# Shaping a minibinder for a bacterial TIGR04076 family protein

The starting design is a 71-residue minibinder that lays two helices across its target, a bacterial TIGR04076 family protein.

Target sequence: MSRRPKIKITITDRRGKMGCHRGHHVGEVFDFDEDRGKICPMAMHCAFPYIDILRYGGTIPGQEKGKAEFCCSDADTIMVFEAEIVEQ

Starting design: SRRARILDDIAEVQDLISIMRRAIRFRQLIIAHSPRPDYLVRRFSAETIARLQRNVRYKQAELARLQRELQ

Predicted structure:
């Protein structure tokens, strides 16, 4: 029996002077599975390819193993995220 | 001052464009490194790239407006 790895998503930066209209702040931490409804849907759309790669044991080119940095696709305020495999 | 505010806005817009362009490059790398990308990886990455490209064009127009206001 193997379990899917847990994935922690952290908001690590904000670029742009306007606040995120979804109310997200730098430092928020989410569990990908339990907190999906709490994360901006646009950001989750951006996240899914990285999450899929990490869950199947892949490595994102140019990034540390088990980690993926990505940003949302907003034009005015860009939230930056880090997804990380959490060992159990 | 007005000039200082415009210069600050220009710097912000340039930073946003830079970040979006890096994000496009990373998405393109994901597609290239996936030997058989499933629909989730391929479709979502293509949609994100298209949105970022549109946003870059929008911000480039904003940059041009700000540069004209500086005069």
């Amino acid at each position: 029996m193997s379990r899917r790895p847990k994935i922690k998503i952290t908001i690590t930066d904000r670029r742009g002077k306007m606040g995120c209209h979804r109310g997200h702040h730098v430092g928020e931490v989410f569990d990908f599975d339990e907190d999906r409804g709490k994360i901006c849907p646009m950001a989750m759309h951006c996240a899914f390819p990285y999450i899929d790669i990490l869950r199947y044991g892949g490595t994102i080119p140019g990034q540390e193993k088990g980690k993926a940095e990505f940003c949302c696709s907003d034009a005015d305020t860009i939230m930056v995220f880090e997804a990380e495999i959490v060992e159990q | 001052s007005r000039r200082a505010r415009i210069l600050d806005d220009i710097a912000e817009v340039q930073d946003l464009i830079s970040i979006m362009r890096r994000a496009i490059r990373f998405r393109q790398l994901i597609i290239a490194h996936s030997p058989r990308p499933d629909y989730l990886v391929r479709r979502f990455s293509a949609e994100t790239i298209a949105r970022l490209q549109r946003n870059v064009r929008y911000k480039q127009a904003e940059l041009a407006r700000l540069q004209r206001e500086l005069q």

Binder helix 1 pairs D9 and D15 with target K17 and R15, respectively, and rests L16 and I19 against target R15 and I78. Helix 2 runs from the target's helical surface around F48 to its loop at S73, A75 and D76. Every structure and every shift in binding described here comes from computation, not measurement.

## 1. S45L+K59W

What happens when two polar residues on helix 2 become large and hydrophobic?

Prediction: The calculation strongly disfavors this candidate. Binder S45 only grazes target P49, whereas binder K59 lies against target A75 and forms a salt bridge with target D76. Losing that bridge may matter, but the candidate cannot be placed reliably. The start remains the working design.

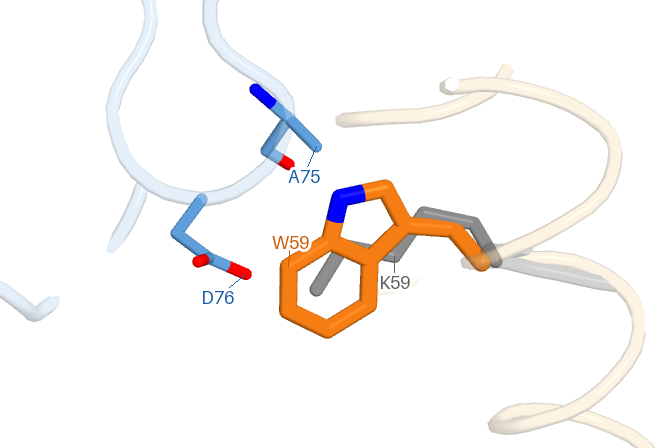
K59W overlaid on the earlier pose, with the old side chain gray, the new one orange, and target A75 and D76 blue. Dashes in these pictures mark polar contacts in a single prediction; the description keeps to bonds found in a majority of the models.

## 2. D8A

How does trimming a helix 1 aspartate to alanine affect binding?

Prediction: Computed binding is essentially unchanged. Binder D8 just brushes target K17 here, and alanine makes no lasting contact, so little seems at stake. The edit is not kept.

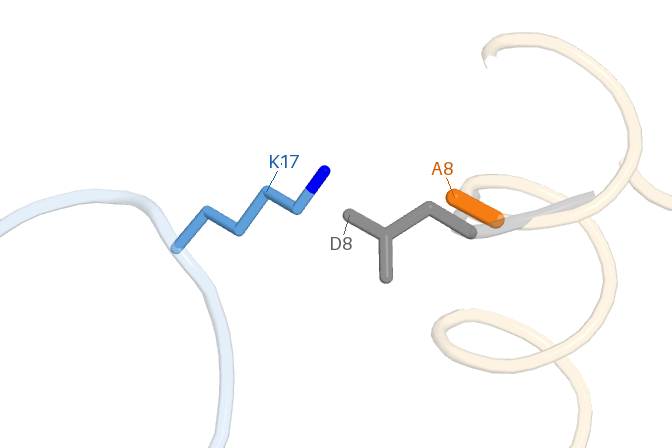
D8A beside target K17.

## 3. E12N+I19V

What follows from shortening two side chains on helix 1?

Prediction: The pair is predicted to bind more tightly and enters the working design. Binder N12 still touches target K17, but gives up glutamate's hydrogen bond to that backbone and its contact with target G16. Valine, like isoleucine, meets target R15 and I78. These contacts do not explain the gain.

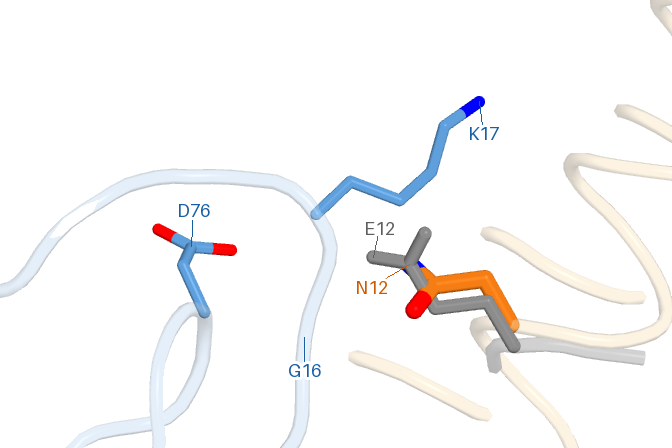
E12N with target G16, K17 and D76.

## 4. A23M+R51G

How does a longer side chain on helix 1 combine with glycine on helix 2?

Prediction: The predicted effect is strongly negative. Methionine reaches target E69, F70 and C71, where alanine only skims the last. Glycine loses arginine's packing and hydrogen bond with target S73, and may also loosen the helix. Either edit could be responsible.

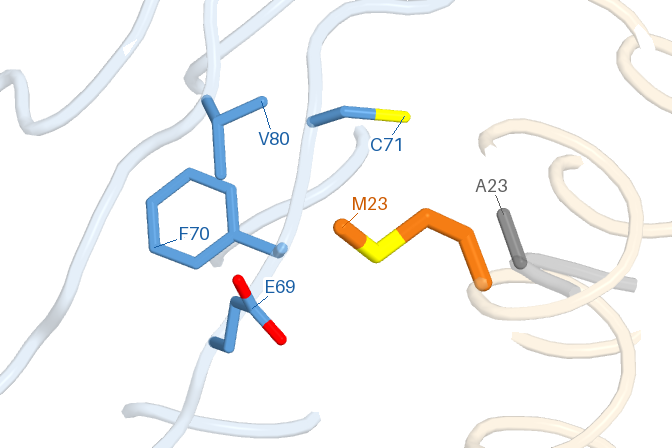
A23M among target E69, F70, C71 and V80.

## 5. L52D

What if a helix 2 leucine becomes aspartate?

Prediction: The calculation favors this edit, and it is carried forward. Aspartate has less contact with target S73 than leucine does, so the benefit may arise elsewhere. Binder N12 gains a hydrogen bond to the target K17 backbone, and binder M20 meets target A75. Binder R27 leaves target Y50 and shifts its hydrogen bond from the backbone of target C46 to that of C71.

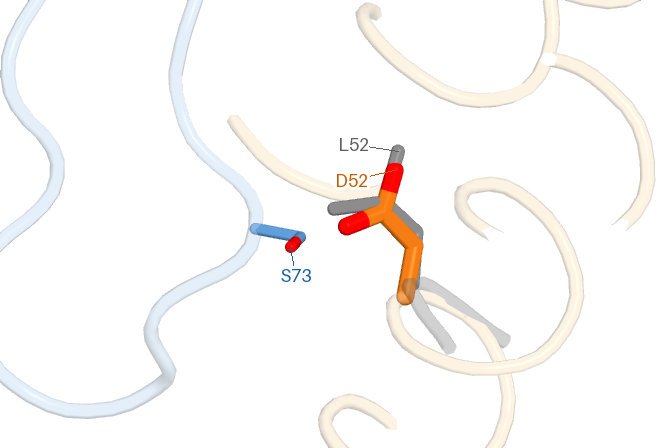
L52D next to target S73.

## 6. K59I

How does a branched hydrocarbon fare in place of lysine on helix 2?

Prediction: This candidate is predicted to bind far more weakly. No dependable pose emerges, but isoleucine cannot reproduce lysine's salt bridge with target D76. Both candidates lacking this lysine fare badly, suggesting that its charge matters.

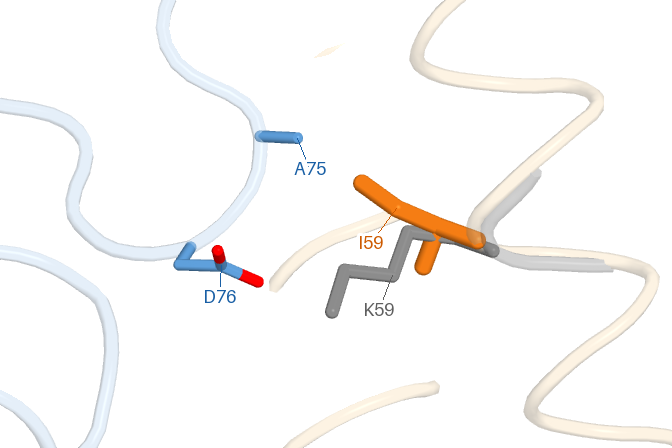
K59I overlaid on the earlier pose, near target A75 and D76.

## 7. R27H+R51T

What comes of replacing one arginine on each helix with something smaller?

Prediction: The predicted effect is positive, and both edits join the working design. Binder H27 settles against target Y50, whereas arginine contacts target C46 and C71. Binder T51 keeps the contact with target S73 but not target M42, and binder F26 now meets target G62. Compact residues may fit better, though neither edit is tested alone.

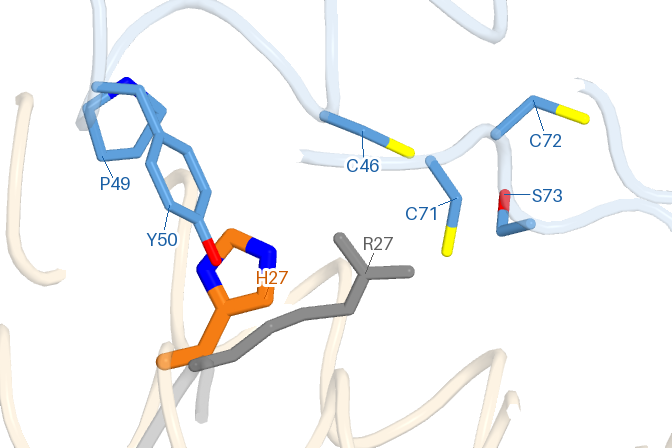
R27H with target C46, Y50, C71 and their neighbors.

## 8. F44W+T48Q

What does enlarging two helix 2 side chains do?

Prediction: Weaker binding is predicted. Tryptophan retains phenylalanine's contacts with target F48 and P49 but trades target H45 for target D52. Glutamine, like threonine, touches target C46. The larger ring may suit this surface less well, but its effect cannot be separated from glutamine's.

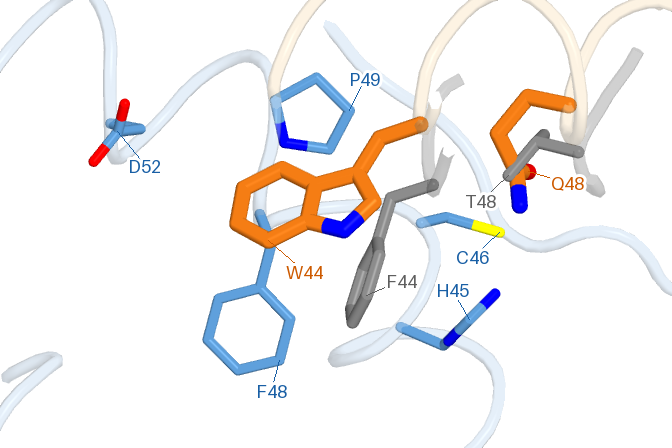
F44W+T48Q against target H45, C46, F48, P49 and D52.

## 9. F26Q+D52L

What if a helix 1 ring becomes an amide while leucine returns to helix 2?

Prediction: The calculation is indifferent, and neither edit is kept. Phenylalanine rests on target G62 and Q63. Glutamine instead touches target Y50 and I60, and hydrogen bonds to target Q63 and the P61 backbone. Leucine regains target S73. Possibly offsetting these gains, binder R22 loses its salt bridge with target E69 and approaches the positively charged target R15.

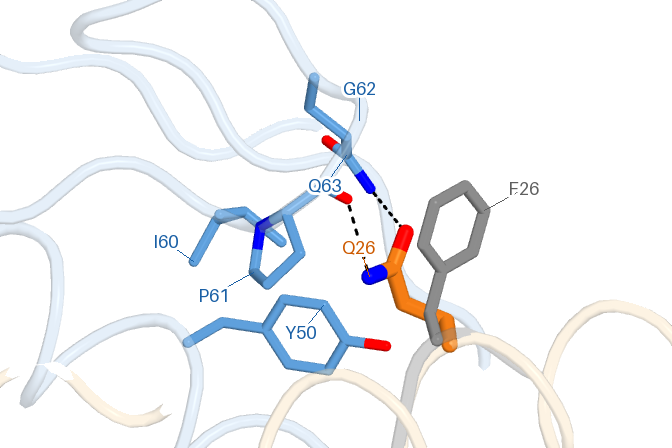
F26Q among target Y50, I60, P61, G62 and Q63.

## 10. R22A+D52L

How does the same leucine fare alongside an alanine on helix 1?

Prediction: Computed binding holds level, so the working design stands. Alanine gives up arginine's salt bridge with target E69, while leucine again leans on target S73. That bridge appears dispensable, perhaps because water competes well for its charges.

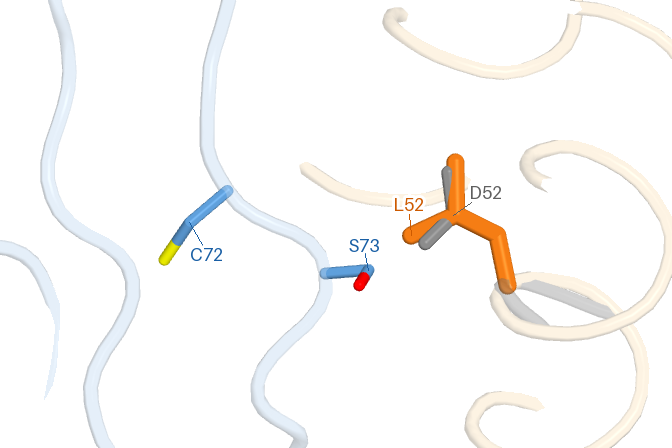
Binder D52L near target C72 and S73.

## 11. R22K

Does it matter which positive residue occupies this helix 1 position?

Prediction: The predicted effect is neutral. Lysine forms the same salt bridge with target E69 as arginine, consistent with a tolerant position. The working design keeps arginine.

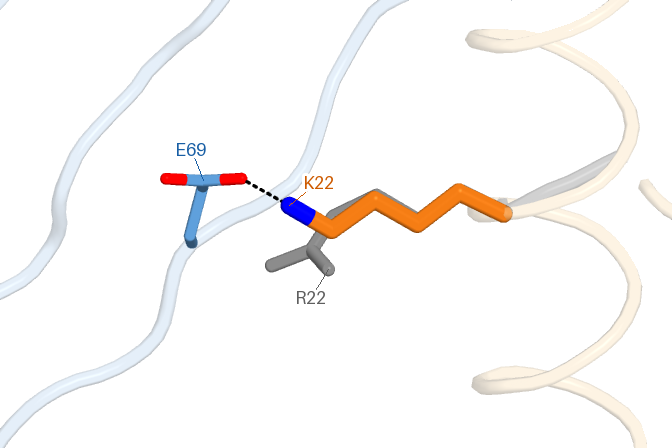
R22K facing target E69.

## 12. H27Y+V41R

What happens with tyrosine on helix 1 and arginine on helix 2?

Prediction: Binding is predicted to stay about the same, and the pair is set aside. Tyrosine keeps histidine's contact with target Y50, adding target P49 and a hydrogen bond to the target C46 backbone. Valine touches target P49 and D52; arginine keeps the first, forms a salt bridge with the second and reaches target I53. Binder T48 loses target C46. Extra contacts need not bring a net gain.

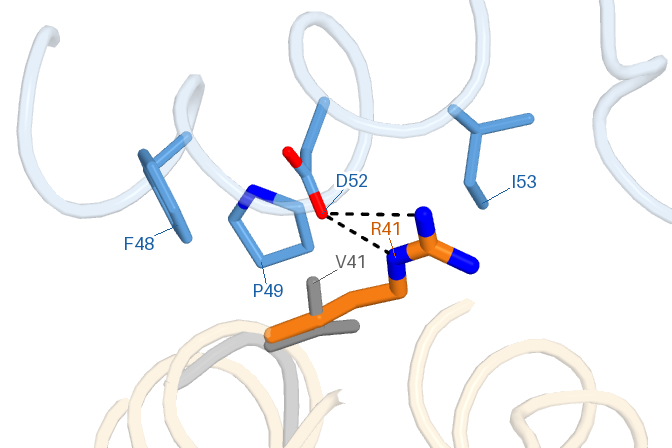
V41R with target F48, P49, D52 and I53.

## 13. L16T+V19Y

What if one helix 1 side chain shrinks while its neighbor a turn away grows?

Prediction: This candidate is heavily disfavored by the calculation. Leucine fits against target R15, D76 and I78, whereas threonine scarcely reaches target A75 and I78. Tyrosine keeps valine's partners, adds target C71 and V80, and hydrogen bonds to target E69. The lost leucine packing is a plausible cause, though tyrosine's bulk may contribute.

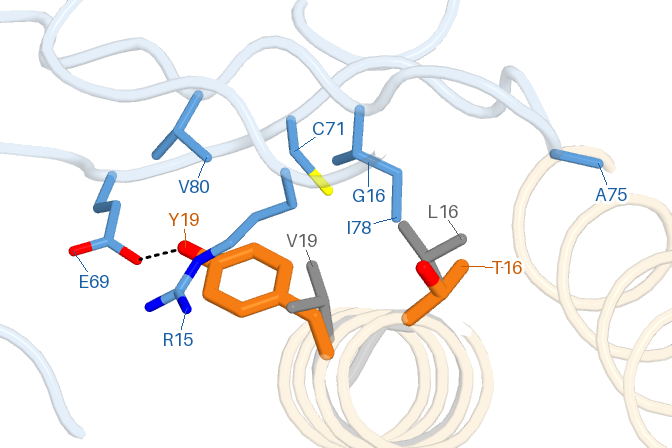
L16T+V19Y with target R15, E69, C71, I78 and nearby residues.

## 14. D52L

What does restoring this helix 2 leucine do on its own?

Prediction: The calculation shows no clear preference, so aspartate stays. Leucine recovers packing against target S73, while binder M20 loses target A75. Aspartate's advantage in candidate 5 may therefore depend on the surrounding residues, which have since changed.

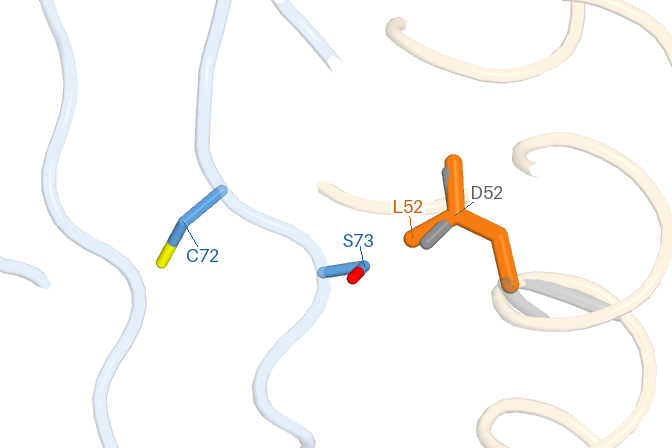
Binder D52L beside target C72 and S73.

## 15. H27Q+T48K

How do flexible polar side chains, one on each helix, affect the interface?

Prediction: Much weaker binding is predicted. Glutamine keeps histidine's contact with target Y50 and adds a hydrogen bond. Lysine keeps threonine's contact with target C46 and hydrogen bonds to target S73 and the C71 and C72 backbones. Binder I30 loses target P49. The contacts do not readily explain so large a drop, though stripping water from lysine could be costly.

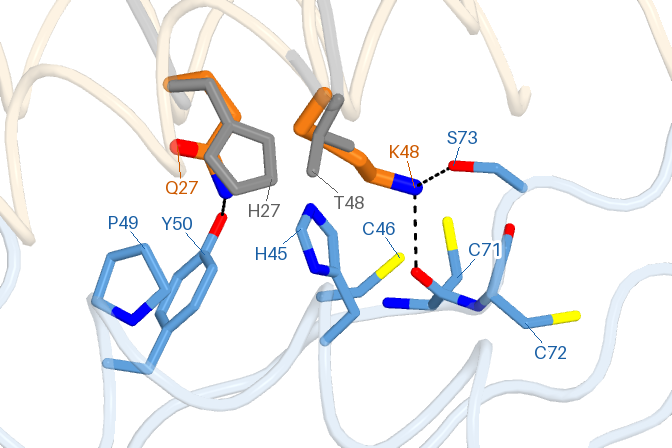
H27Q+T48K with target C46, Y50, C71, C72, S73 and their neighbors.

## 16. D52P

What does proline do at this helix 2 position?

Prediction: The calculation strongly disfavors it. Aspartate's marginal contact with target S73 disappears, and binder F44 and E47 both lose target H45. Since aspartate and leucine are both tolerated, the likely cause is the backbone: proline lacks the amide hydrogen that helical bonding needs.

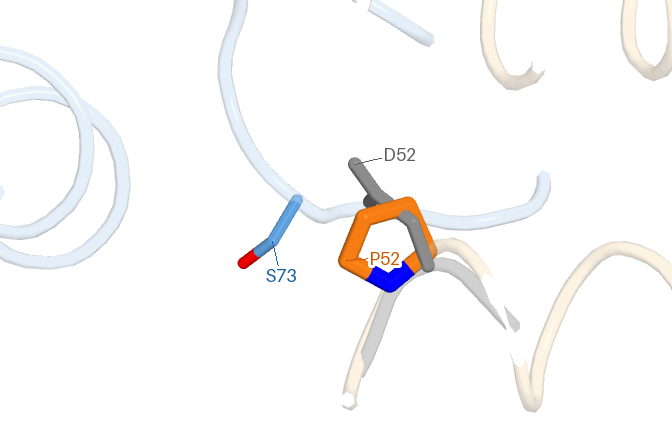
Binder D52P near target S73.

## 17. H33L+T51H

What if helix 1 loses a histidine and helix 2 gains one?

Prediction: The predicted effect is negative. Binder L33 preserves the contact with target P61, and binder H51 still touches target S73, adding a hydrogen bond to its backbone. Elsewhere, binder L40 loses target F48, but the contacts offer no clear explanation.

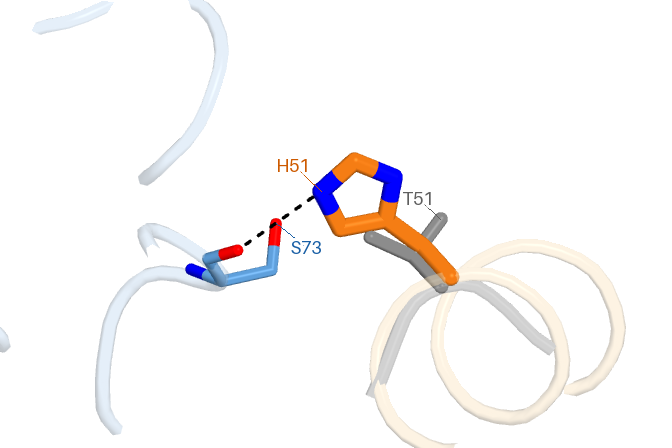
T51H against target S73.

## 18. L16A

What happens when this helix 1 leucine alone is cut back to alanine?

Prediction: The candidate is predicted to bind far more weakly. Leucine's packing against target R15, D76 and I78 gives way to glancing contact with target A75 and I78, both of which binder M20 also loses. This isolated edit supports the inference that leucine anchors the patch.

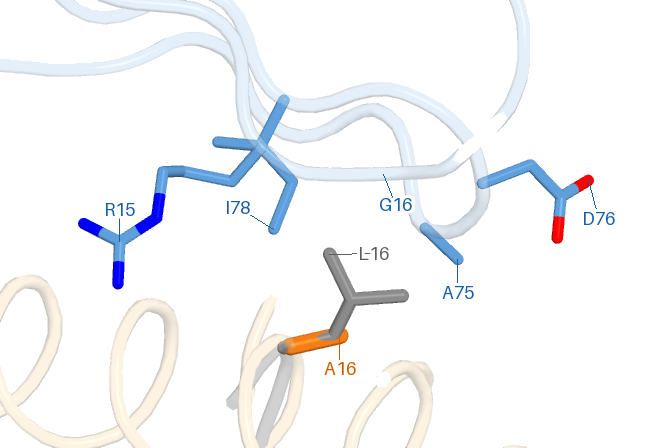
L16A with target R15, G16, A75, D76 and I78.

## The final design and what this target wants

The best design overall is candidate 7, which carries E12N+I19V+R27H+R51T+L52D. It is predicted to bind far more tightly than the start, with a confidently modelled interface.

Final design: SRRARILDDIANVQDLISVMRRAIRFHQLIIAHSPRPDYLVRRFSAETIATDQRNVRYKQAELARLQRELQ

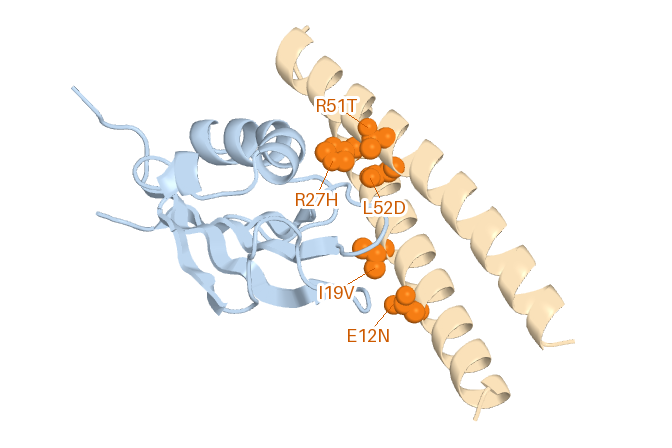
The whole final complex, with the target pale blue, the binder pale orange, and side chains that differ from the start as orange spheres.

The predictions most clearly favor two binder residues: a substantial hydrophobic side chain, L16, against target R15, D76 and I78, and a positive one, K59, beside target D76. In the model, binder I30 and F44 also cover the target's helical surface around P49, though neither is tested alone.

Around these, the calculation favors compact residues, judged in pairs: binder N12 and V19 by target K17 and I78, and binder H27 and T51 by target Y50 and S73. Binder position 22 appears tolerant, and position 52 accepts aspartate or leucine in the final setting.

The predictions argue against shrinking binder L16, making K59 hydrophobic or placing proline at position 52. Candidates with glycine at binder position 51 or longer side chains at 48 are also disfavored, although each carries a second edit. Overall, the calculation favors preserving the main packing and intact helices over simply adding hydrogen bonds or salt bridges.